# Fitting a nanobody to a ferritin-like protein

The surface this nanobody covers is a largely hydrophobic stretch of helices, bordered by loops and the N-terminus of the chain shown. It belongs to the target, a ferritin-like domain-containing protein from Bacillales. All structures and binding effects here are predicted, not measured.

Target sequence: MALVGELTAIRFYRRLMDMAPNAEHREQIEHAYKDEHKHYRMFAHLYFRLTGRRPDVQPMTVTFATYEEGLKKAFYDEVEAAELYRDTQLLTRSQTIRDIFYEAMTDEMEHAARFSFIYHQL

Starting nanobody: QVQLVEYGGGSVQAGGYLRLSCVASGSTRGILLTGWYRQAPGKERELVASIFLGSDLNYADSVKGRFTISRDNAKNTVYLQMNSLKPEDTAVYYCAATNLLDDLYTYWGQGTQVTVSS

Predicted complex (target, then binder):
């Protein structure tokens, strides 16, 4: 779920930033948060090019009790997203589409690394 | 190449329901976007519902809450469940699919007529 997933991540990561125990954790999450906005715009633009319409999708609600639980969930979500974007990239010869999904894939892998790093500090 | 065949059109009274099917064959593995468009007489073709990247569902405002798009990957089939039909829904409905494997070429079915009488 690229469009729904990116909107969900934006809302989810804002909540995680509010729960972060210190500035370092907040800064790492904020980086991913900004990238999810970028990804939403990239995919929304692609959708518009294909359909002539802007997407009108709603984020899902993410449920978790603690910051630690939330951060762990964010890590798994990023890994799953990276796999989806990689698989999509591999199905096309269009350089433009490959570049979109390569950028999103590698950003999600980076986010997973950032989340893993701060998770181990807890 | 992708071939698309629509089924399920017909005539119903307002308030009724229909279920459209779109069966895809050929190189279906790379479908990035699939969906339903409609064209009423004298009007431009409009997007009704779509599935982007296999799971991102989108609907035109005029059909939200009444129509549901879904798919069955095992059958390479996309459905449009049309509930609470209105005379304004009268149109030819087309299935479309955009394929990553074919440089984003969009394939179209031949269309199926839906007529809703008041």
């Amino acid at each position: 779920m690229a469009l729904v997933g990116e909107l969900t991540a934006i809302r989810f990561y804002r909540r995680l930033m509010d729960m972060a125990p210190n500035a370092e954790h907040r800064e790492q999450i904020e980086h991913a948060y900004k990238d999810e906005h970028k990804h939403y715009r990239m995919f929304a633009h692609l959708y518009f090019r294909l359909t002539g319409r802007r997407p009108d999708v709603q984020p899902m609600t993410v449920t978790f009790a603690t910051y630690e639980e939330g951060l762990k969930k964010a890590f798994y979500d990023e890994v799953e997203a990276a796999e989806l974007y990689r698989d999509t990239q591999l199905l096309t010869r269009s350089q433009t589409i490959r570049d979109i999904f390569y950028e999103a894939m590698t950003d999600e892998m980076e986010h997973a690394a950032r989340f893993s790093f701060i998770y181990h500090q807890l | 190449q992708v071939q698309l065949v629509e089924y399920g059109g017909g005539s119903v009274q307002a308030g009724g329901y229909l279920r459209l099917s779109c069966v895809a064959s050929g190189s279906t593995r790379g479908i990035l976007l699939t969906g339903w468009y409609r064209q009423a007489p004298g009007k431009e073709r409009e997007l009704v519902a779509s599935i982007f990247l296999g799971s991102d569902l989108n609907y035109a405002d005029s059909v939200k809450g009444r129509f549901t798009i879904s798919r069955d990957n095992a059958k390479n089939t996309v459905y449009l469940q049309m509930n609470s039909l209105k005379p304004e829904d009268t149109a030819v409905y087309y299935c479309a699919a955009t394929n990553l494997l074919d440089d984003l070429y969009t394939y179209w079915g031949q269309g199926t007529q839906v007529t809703v009488s008041s």

Numbering runs sequentially along each chain, not by an antibody scheme.

## Round 1

Binder Leu53, in CDR2, rests against target Thr88 and Phe101. Binder Asn58 meets target Tyr47, Pro55 and the Asp56 backbone, while Leu101, in CDR3, touches target Leu91. Do L53Y, N58D and L101I damage binding?

They don't; predicted binding improves, and this becomes the working design. Tyr53 keeps the old contacts, reaches target Met1, Ala2 and Tyr85, and hydrogen-bonds to Thr88 and the Leu84 backbone. Asp58 adds a salt bridge to target Arg53 and a hydrogen bond to Tyr47, whereas Ile101 makes only light contact. The larger ring and complementary charge plausibly help, though no change is isolated.

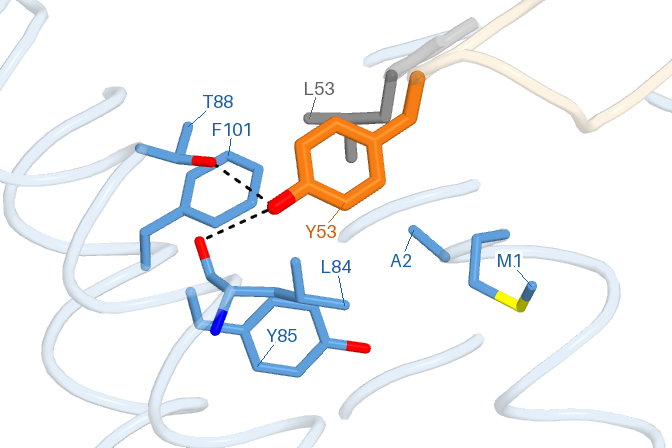
L53Y among target Met1, Ala2, Leu84, Tyr85, Thr88 and Phe101, with the old side chain gray, the new orange and the target's residues blue. In every panel, a dashed line is a polar contact in that particular model; the discussion ignores those that don't recur across predictions.

## Round 2

In CDR2, Ser55 hydrogen-bonds to the target's Met1 backbone, and binder Asp56 to the backbone from Met1 through Val4. Does pairing S55T with D56S help, hurt or do nothing?

It hurts badly in the prediction. The nanobody sits differently, with Thr55 grazing target Leu50 and Ser56 finding no lasting partner. Serine probably cannot replace a carboxylate that gathers several backbone groups, although either change could be responsible.

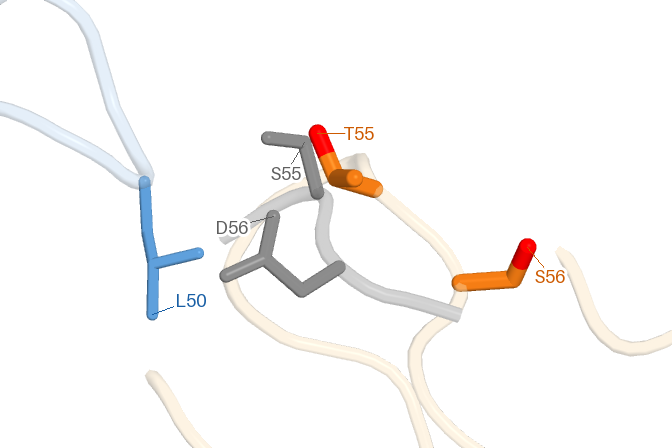
D56S and S55T with target Leu50, the two binders superimposed.

## Round 3

Gly30, in CDR1, brushes target Leu91, and binder Ser55 bonds to the target's Met1 backbone. Which way does affinity move with G30L and S55L?

Predicted affinity moves steeply downward. No reliable arrangement of the complex emerges, so new contacts cannot be read. Both changes put bulk where a small residue stood, which may strain the loops.

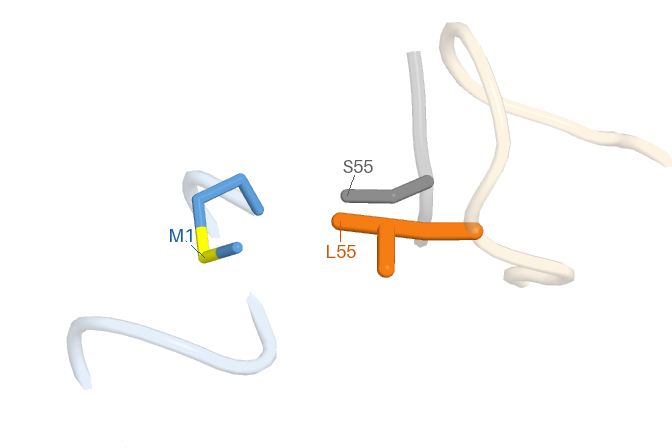
S55L overlaid on the earlier pose, beside target Met1.

## Round 4

S55T alone keeps a hydroxyl where binder Ser55 meets the target's Met1 backbone, and adds a methyl group. Does it compromise binding?

Yes, modelled binding is severely compromised, and the nanobody's placement becomes uncertain. Threonine branches close to the backbone, which this part of CDR2 may not accommodate. The loss in round 2 therefore need not come from D56S.

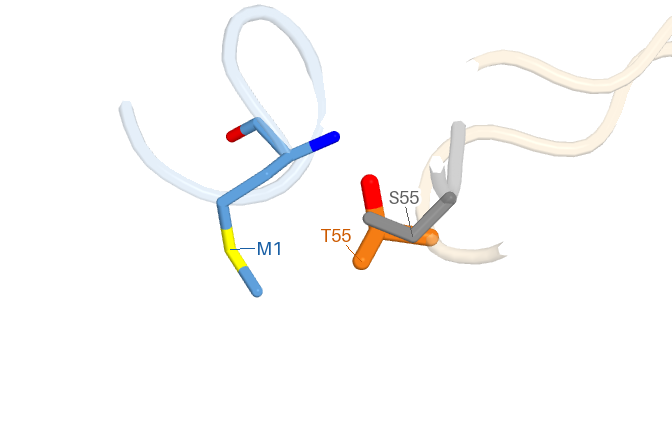
S55T overlaid on the earlier pose, beside target Met1.

## Round 5

Leu32, in CDR1, leans on target Leu50, while binder Tyr53 spans the target's N-terminus, Thr88 and Phe101. What do L32I and Y53V do to binding?

They greatly impair predicted binding, leaving no trustworthy pose. Valine has neither tyrosine's reach nor its hydroxyl, a likely cost, though L32I may contribute.

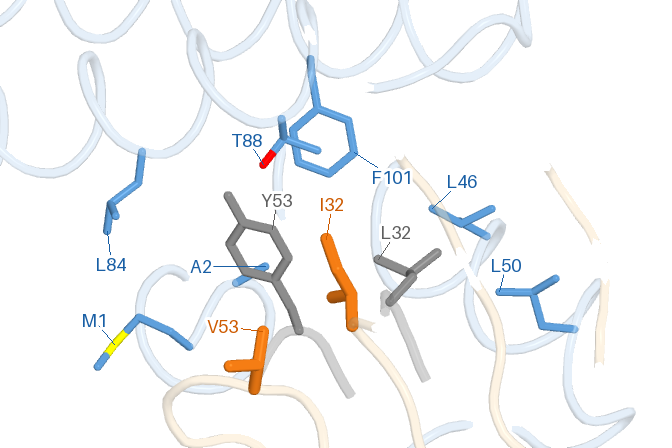
Y53V and L32I overlaid on the earlier pose, with target Met1, Ala2, Leu46, Leu50, Leu84, Thr88 and Phe101.

## Round 6

Leu33, in CDR1, lies against target Tyr47, Leu50 and Thr51, and the backbone of Tyr59, in CDR2, bonds to target Arg53. Would L33F with Y59D count as affinity maturation?

No, the pair erodes computed affinity. Asp59 gains a hydrogen bond to target Tyr47, but Phe33 lacks leucine's contact with that ring, and binder Asp56 loses its bonds to target Met1 and Ala2. The looser hold on the N-terminus may outweigh the gains.

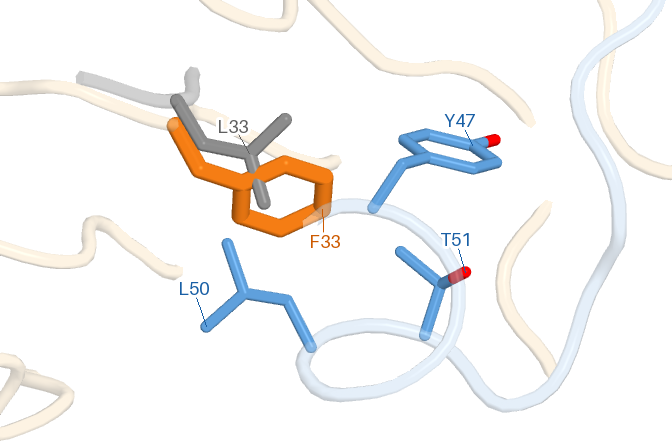
L33F beside target Tyr47, Leu50 and Thr51.

## Round 7

Binder Leu32 contacts target Leu50, and Leu104, in CDR3, contacts target Ile97. Do L32I and L104F damage binding?

They do; predicted binding suffers. Phe104 spreads across target Leu46, Leu50 and Ile97, while Ile32 only skims Leu46 and Leu50. The ring may crowd this patch, or isoleucine may fit it less well than leucine.

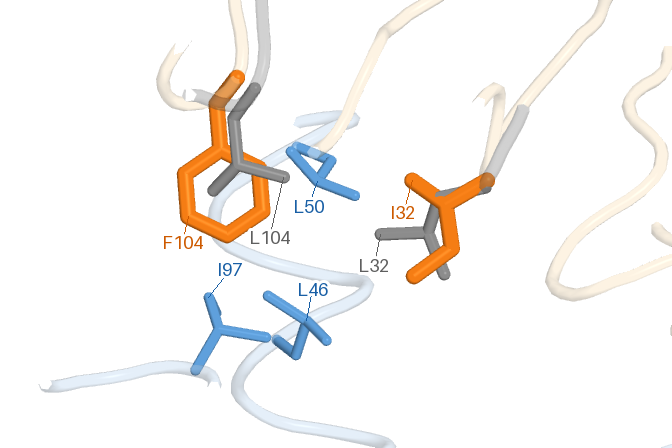
L104F and L32I near target Leu46, Leu50 and Ile97.

## Round 8

Binder Tyr53 hydrogen-bonds to target Leu84 and Thr88. Leu100, in CDR3, holds target Thr92 through packing and a backbone hydrogen bond. How do Y53L and L100H rate: helpful, harmful or neutral?

Very harmful, by prediction, with no dependable pose to inspect. Returning to leucine removes the tyrosine hydroxyl, and histidine brings polarity to a mostly hydrophobic spot. Either could matter.

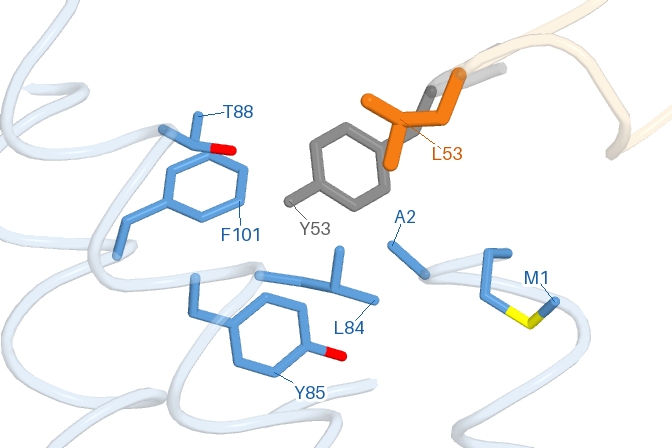
Y53L overlaid on the earlier pose, with target Met1, Ala2, Leu84, Tyr85, Thr88 and Phe101.

## Round 9

In CDR3, Thr98 lightly touches target Leu50, and Asn99 has no consistent target partner. Where does affinity go with T98V and N99S?

Upward, in the model, and both changes join the working design. Their own contacts hardly differ and do not explain the gain. Elsewhere, binder Asp103 gains a bond to the target's Arg93 backbone, while binder Ser55 and Asp56 lose theirs to target Met1. An adjustment in CDR3's shape is one possible cause.

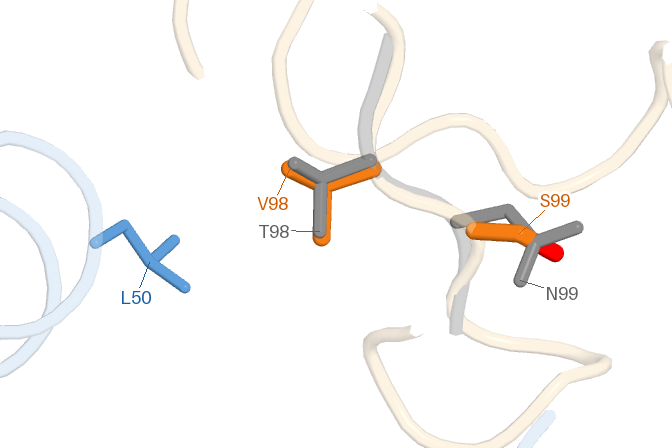
T98V and N99S with target Leu50.

## Round 10

Binder Leu100 now sits against target Leu91 and Thr92. Does L100F compromise binding?

Yes, predicted binding weakens. Phe100 additionally reaches target Thr88 and Ile97, but binder Asp103 loses its bond to the target's Arg93 backbone. Making room for the ring may disturb the rest of CDR3.

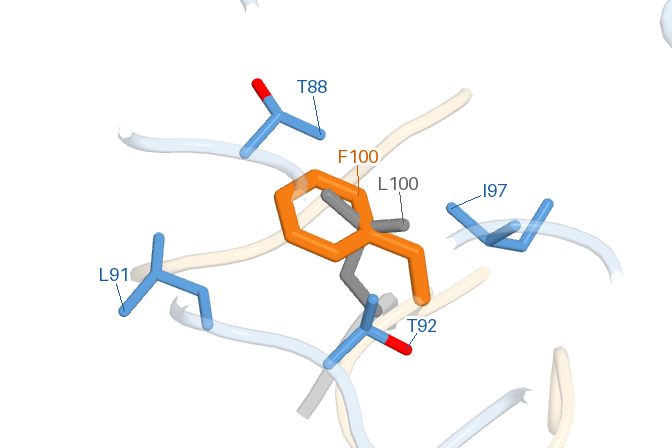
L100F among target Thr88, Leu91, Thr92 and Ile97.

## Round 11

Binder Gly30 lies near target Leu91, Ser50 in CDR2 hydrogen-bonds to target Tyr47, and binder Asp56 grips the target backbone from Ala2 to Val4. What effect do G30W, S50M and D56Y have?

They sharply impair modelled binding. Trp30 meets target Leu91, Met50 loses the hydrogen bond, and Tyr56 contacts target Leu3, Tyr47 and Pro55 through Val57 without the N-terminal bonds. Added bulk seems a poor exchange for these polar links.

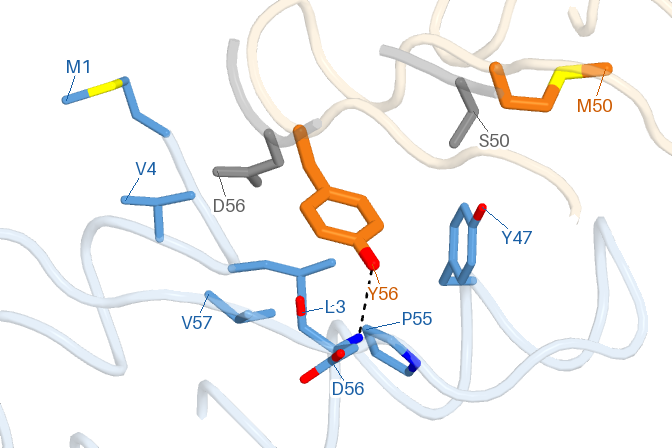
D56Y and S50M with target Met1, Leu3, Val4, Tyr47, Pro55, Asp56 and Val57.

## Round 12

Binder Tyr53 bonds to target Thr88 and the Leu84 backbone, and binder Leu100 covers target Leu91 and Thr92. Would Y53H with L100N mature affinity?

No, expected affinity falls. His53 keeps the bond to target Thr88 but misses Leu84. Asn100 adds hydrogen bonds to target Thr88, Thr92 and Arg93 but leaves Leu91. The new bonds may not repay the lost hydrophobic contact and the cost of stripping water from polar groups.

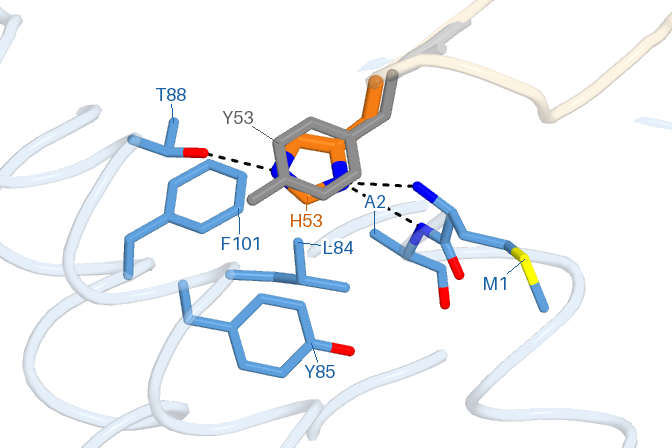
Y53H among target Met1, Ala2, Leu84, Tyr85, Thr88 and Phe101.

## Round 13

Asp103, in CDR3, forms a salt bridge with target Arg93 and hydrogen-bonds to the backbone of Arg93 and Ser94. Does D103A damage binding?

It does; predicted binding suffers heavily. The nanobody adopts another pose, with Ala103 against target Met1. Since this is a lone change, it suggests that the carboxylate anchors CDR3 to the target's loop.

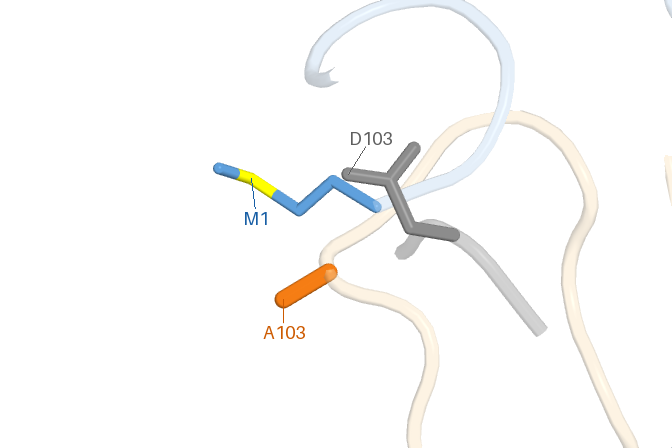
D103A with target Met1, the two binders superimposed.

## Round 14

Binder Leu104 rests on target Ile97, and L104G removes its side chain. Does that help, hurt or make no difference?

It helps predicted binding and enters the working design. Gly104 only grazes target Thr92 and Ile97, but binder Leu33 and Val98 settle against target Leu50, and binder Tyr53 gains a backbone bond to target Met1. Some other contacts lapse. Less bulk may let the neighbors seat better, consistent with the loss in round 7.

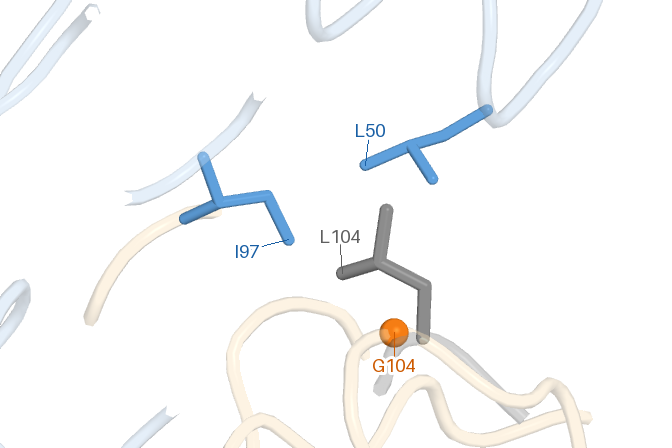
L104G near target Leu50 and Ile97.

## Round 15

Binder Leu100 now nestles among target Thr88, Leu91, Thr92 and Ile97, while binder Ile101 just reaches Leu91. Which way do L100R and I101L move affinity?

Far downward, in the prediction, and no convincing pose remains. Burying arginine's charge in this patch is the likelier problem, since the starting design accommodates Leu101, but the changes are not separated.

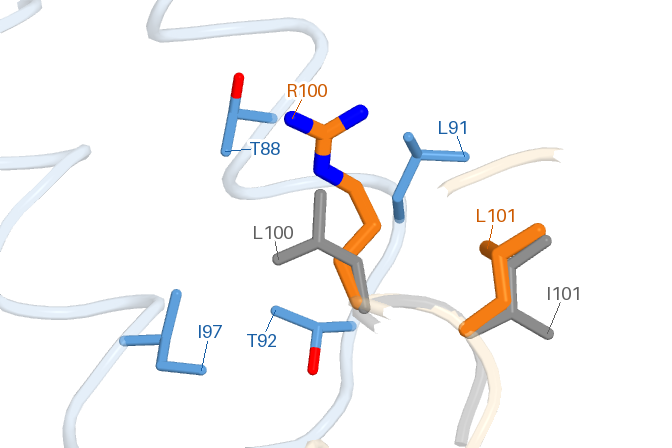
L100R and I101L overlaid on the earlier pose, with target Thr88, Leu91, Thr92 and Ile97.

## Round 16

Binder Ser55 skims target Met1, binder Asp58 engages target Tyr47, Arg53, Pro55 and Asp56, and binder Gly104 lies near target Thr92 and Ile97. Do S55G, D58N and G104L compromise binding?

Yes, computed binding is greatly compromised. The pose shifts: Gly55 has no stable contact, Asn58 meets target Arg93, and Leu104 occupies the target patch around Tyr85 and Phe101. Removing the charge and restoring the bulk may together unseat CDR2, and S55G may add to that.

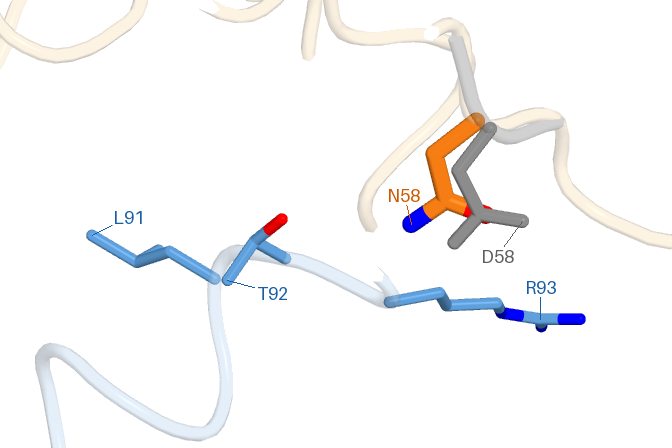
D58N with target Leu91, Thr92 and Arg93, the two binders superimposed.

## Round 17

Binder Ser55 makes only glancing contact with target Met1. What does S55G do by itself?

It impairs predicted binding. Gly55 still brushes Met1, but binder Tyr53 loses contact there and moves its backbone bond to target Ala2. With threonine also disfavored, serine may offer the balance of small size and restraint that this loop needs.

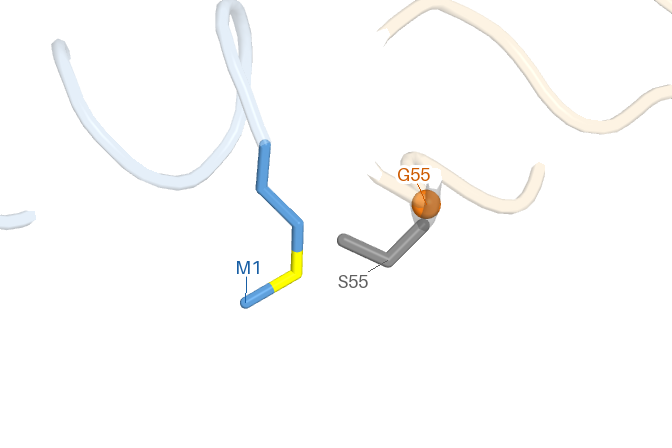
S55G beside target Met1.

## Round 18

Arg29, in CDR1, has a marginal contact with target Leu91. Would R29K be an affinity-maturing change?

No, predicted affinity stays about flat, and the working design keeps arginine. Lys29 has no persistent target contact. Exchanging positive residues at the rim probably alters little.

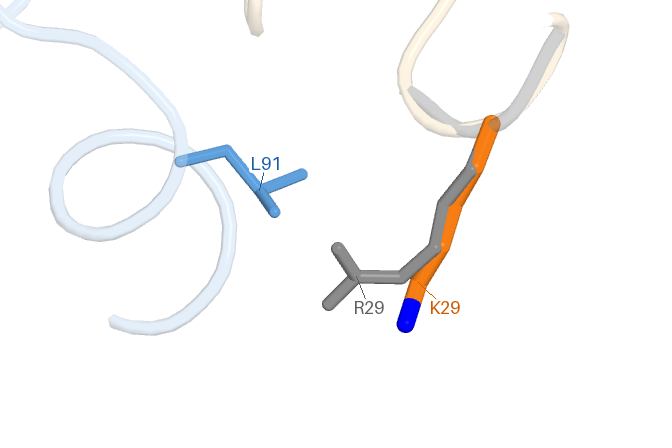
R29K near target Leu91.

## Which design comes out best?

The design from round 14 does, with far better predicted binding than the start and a confidently modelled interface. It carries L53Y, N58D, T98V, N99S, L101I and L104G.

Final nanobody: QVQLVEYGGGSVQAGGYLRLSCVASGSTRGILLTGWYRQAPGKERELVASIFYGSDLDYADSVKGRFTISRDNAKNTVYLQMNSLKPEDTAVYYCAAVSLIDDGYTYWGQGTQVTVSS

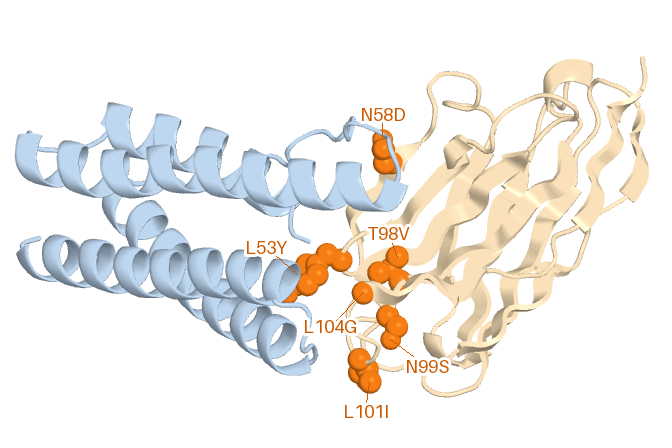
The whole final complex, with the target pale blue, the binder pale orange and side chains that differ from the start as orange spheres.

## What does this target want from a binder?

The predictions favor hydrophobic contact held in place by well-positioned polar groups. In CDR2, that means tyrosine at 53, whose ring and hydroxyl suit the site around target Leu84, Thr88 and Phe101. It also means aspartate at 56 for the target's N-terminal backbone, aspartate at 58 for target Arg53 and Tyr47, and serine at 50 for that same tyrosine. These preferences rest on contacts and combined changes.

Single changes give firmer support for binder Ser55, for the Asp103 carboxylate facing target Arg93, for leucine over phenylalanine at 100, and for glycine over leucine at 104. Binder Leu32, Leu33 and Val98 supply modest aliphatic side chains around target Leu50.

The predictions disfavor branching or glycine at binder position 55 and loss of the acid at 103. Variants with smaller residues at 53, polar or charged ones at 100, or phenylalanine at 33 or 104 also fare worse, though always alongside other changes. Extra contacts at one position are best not pursued at the expense of neighboring hydrogen bonds to the target's backbone.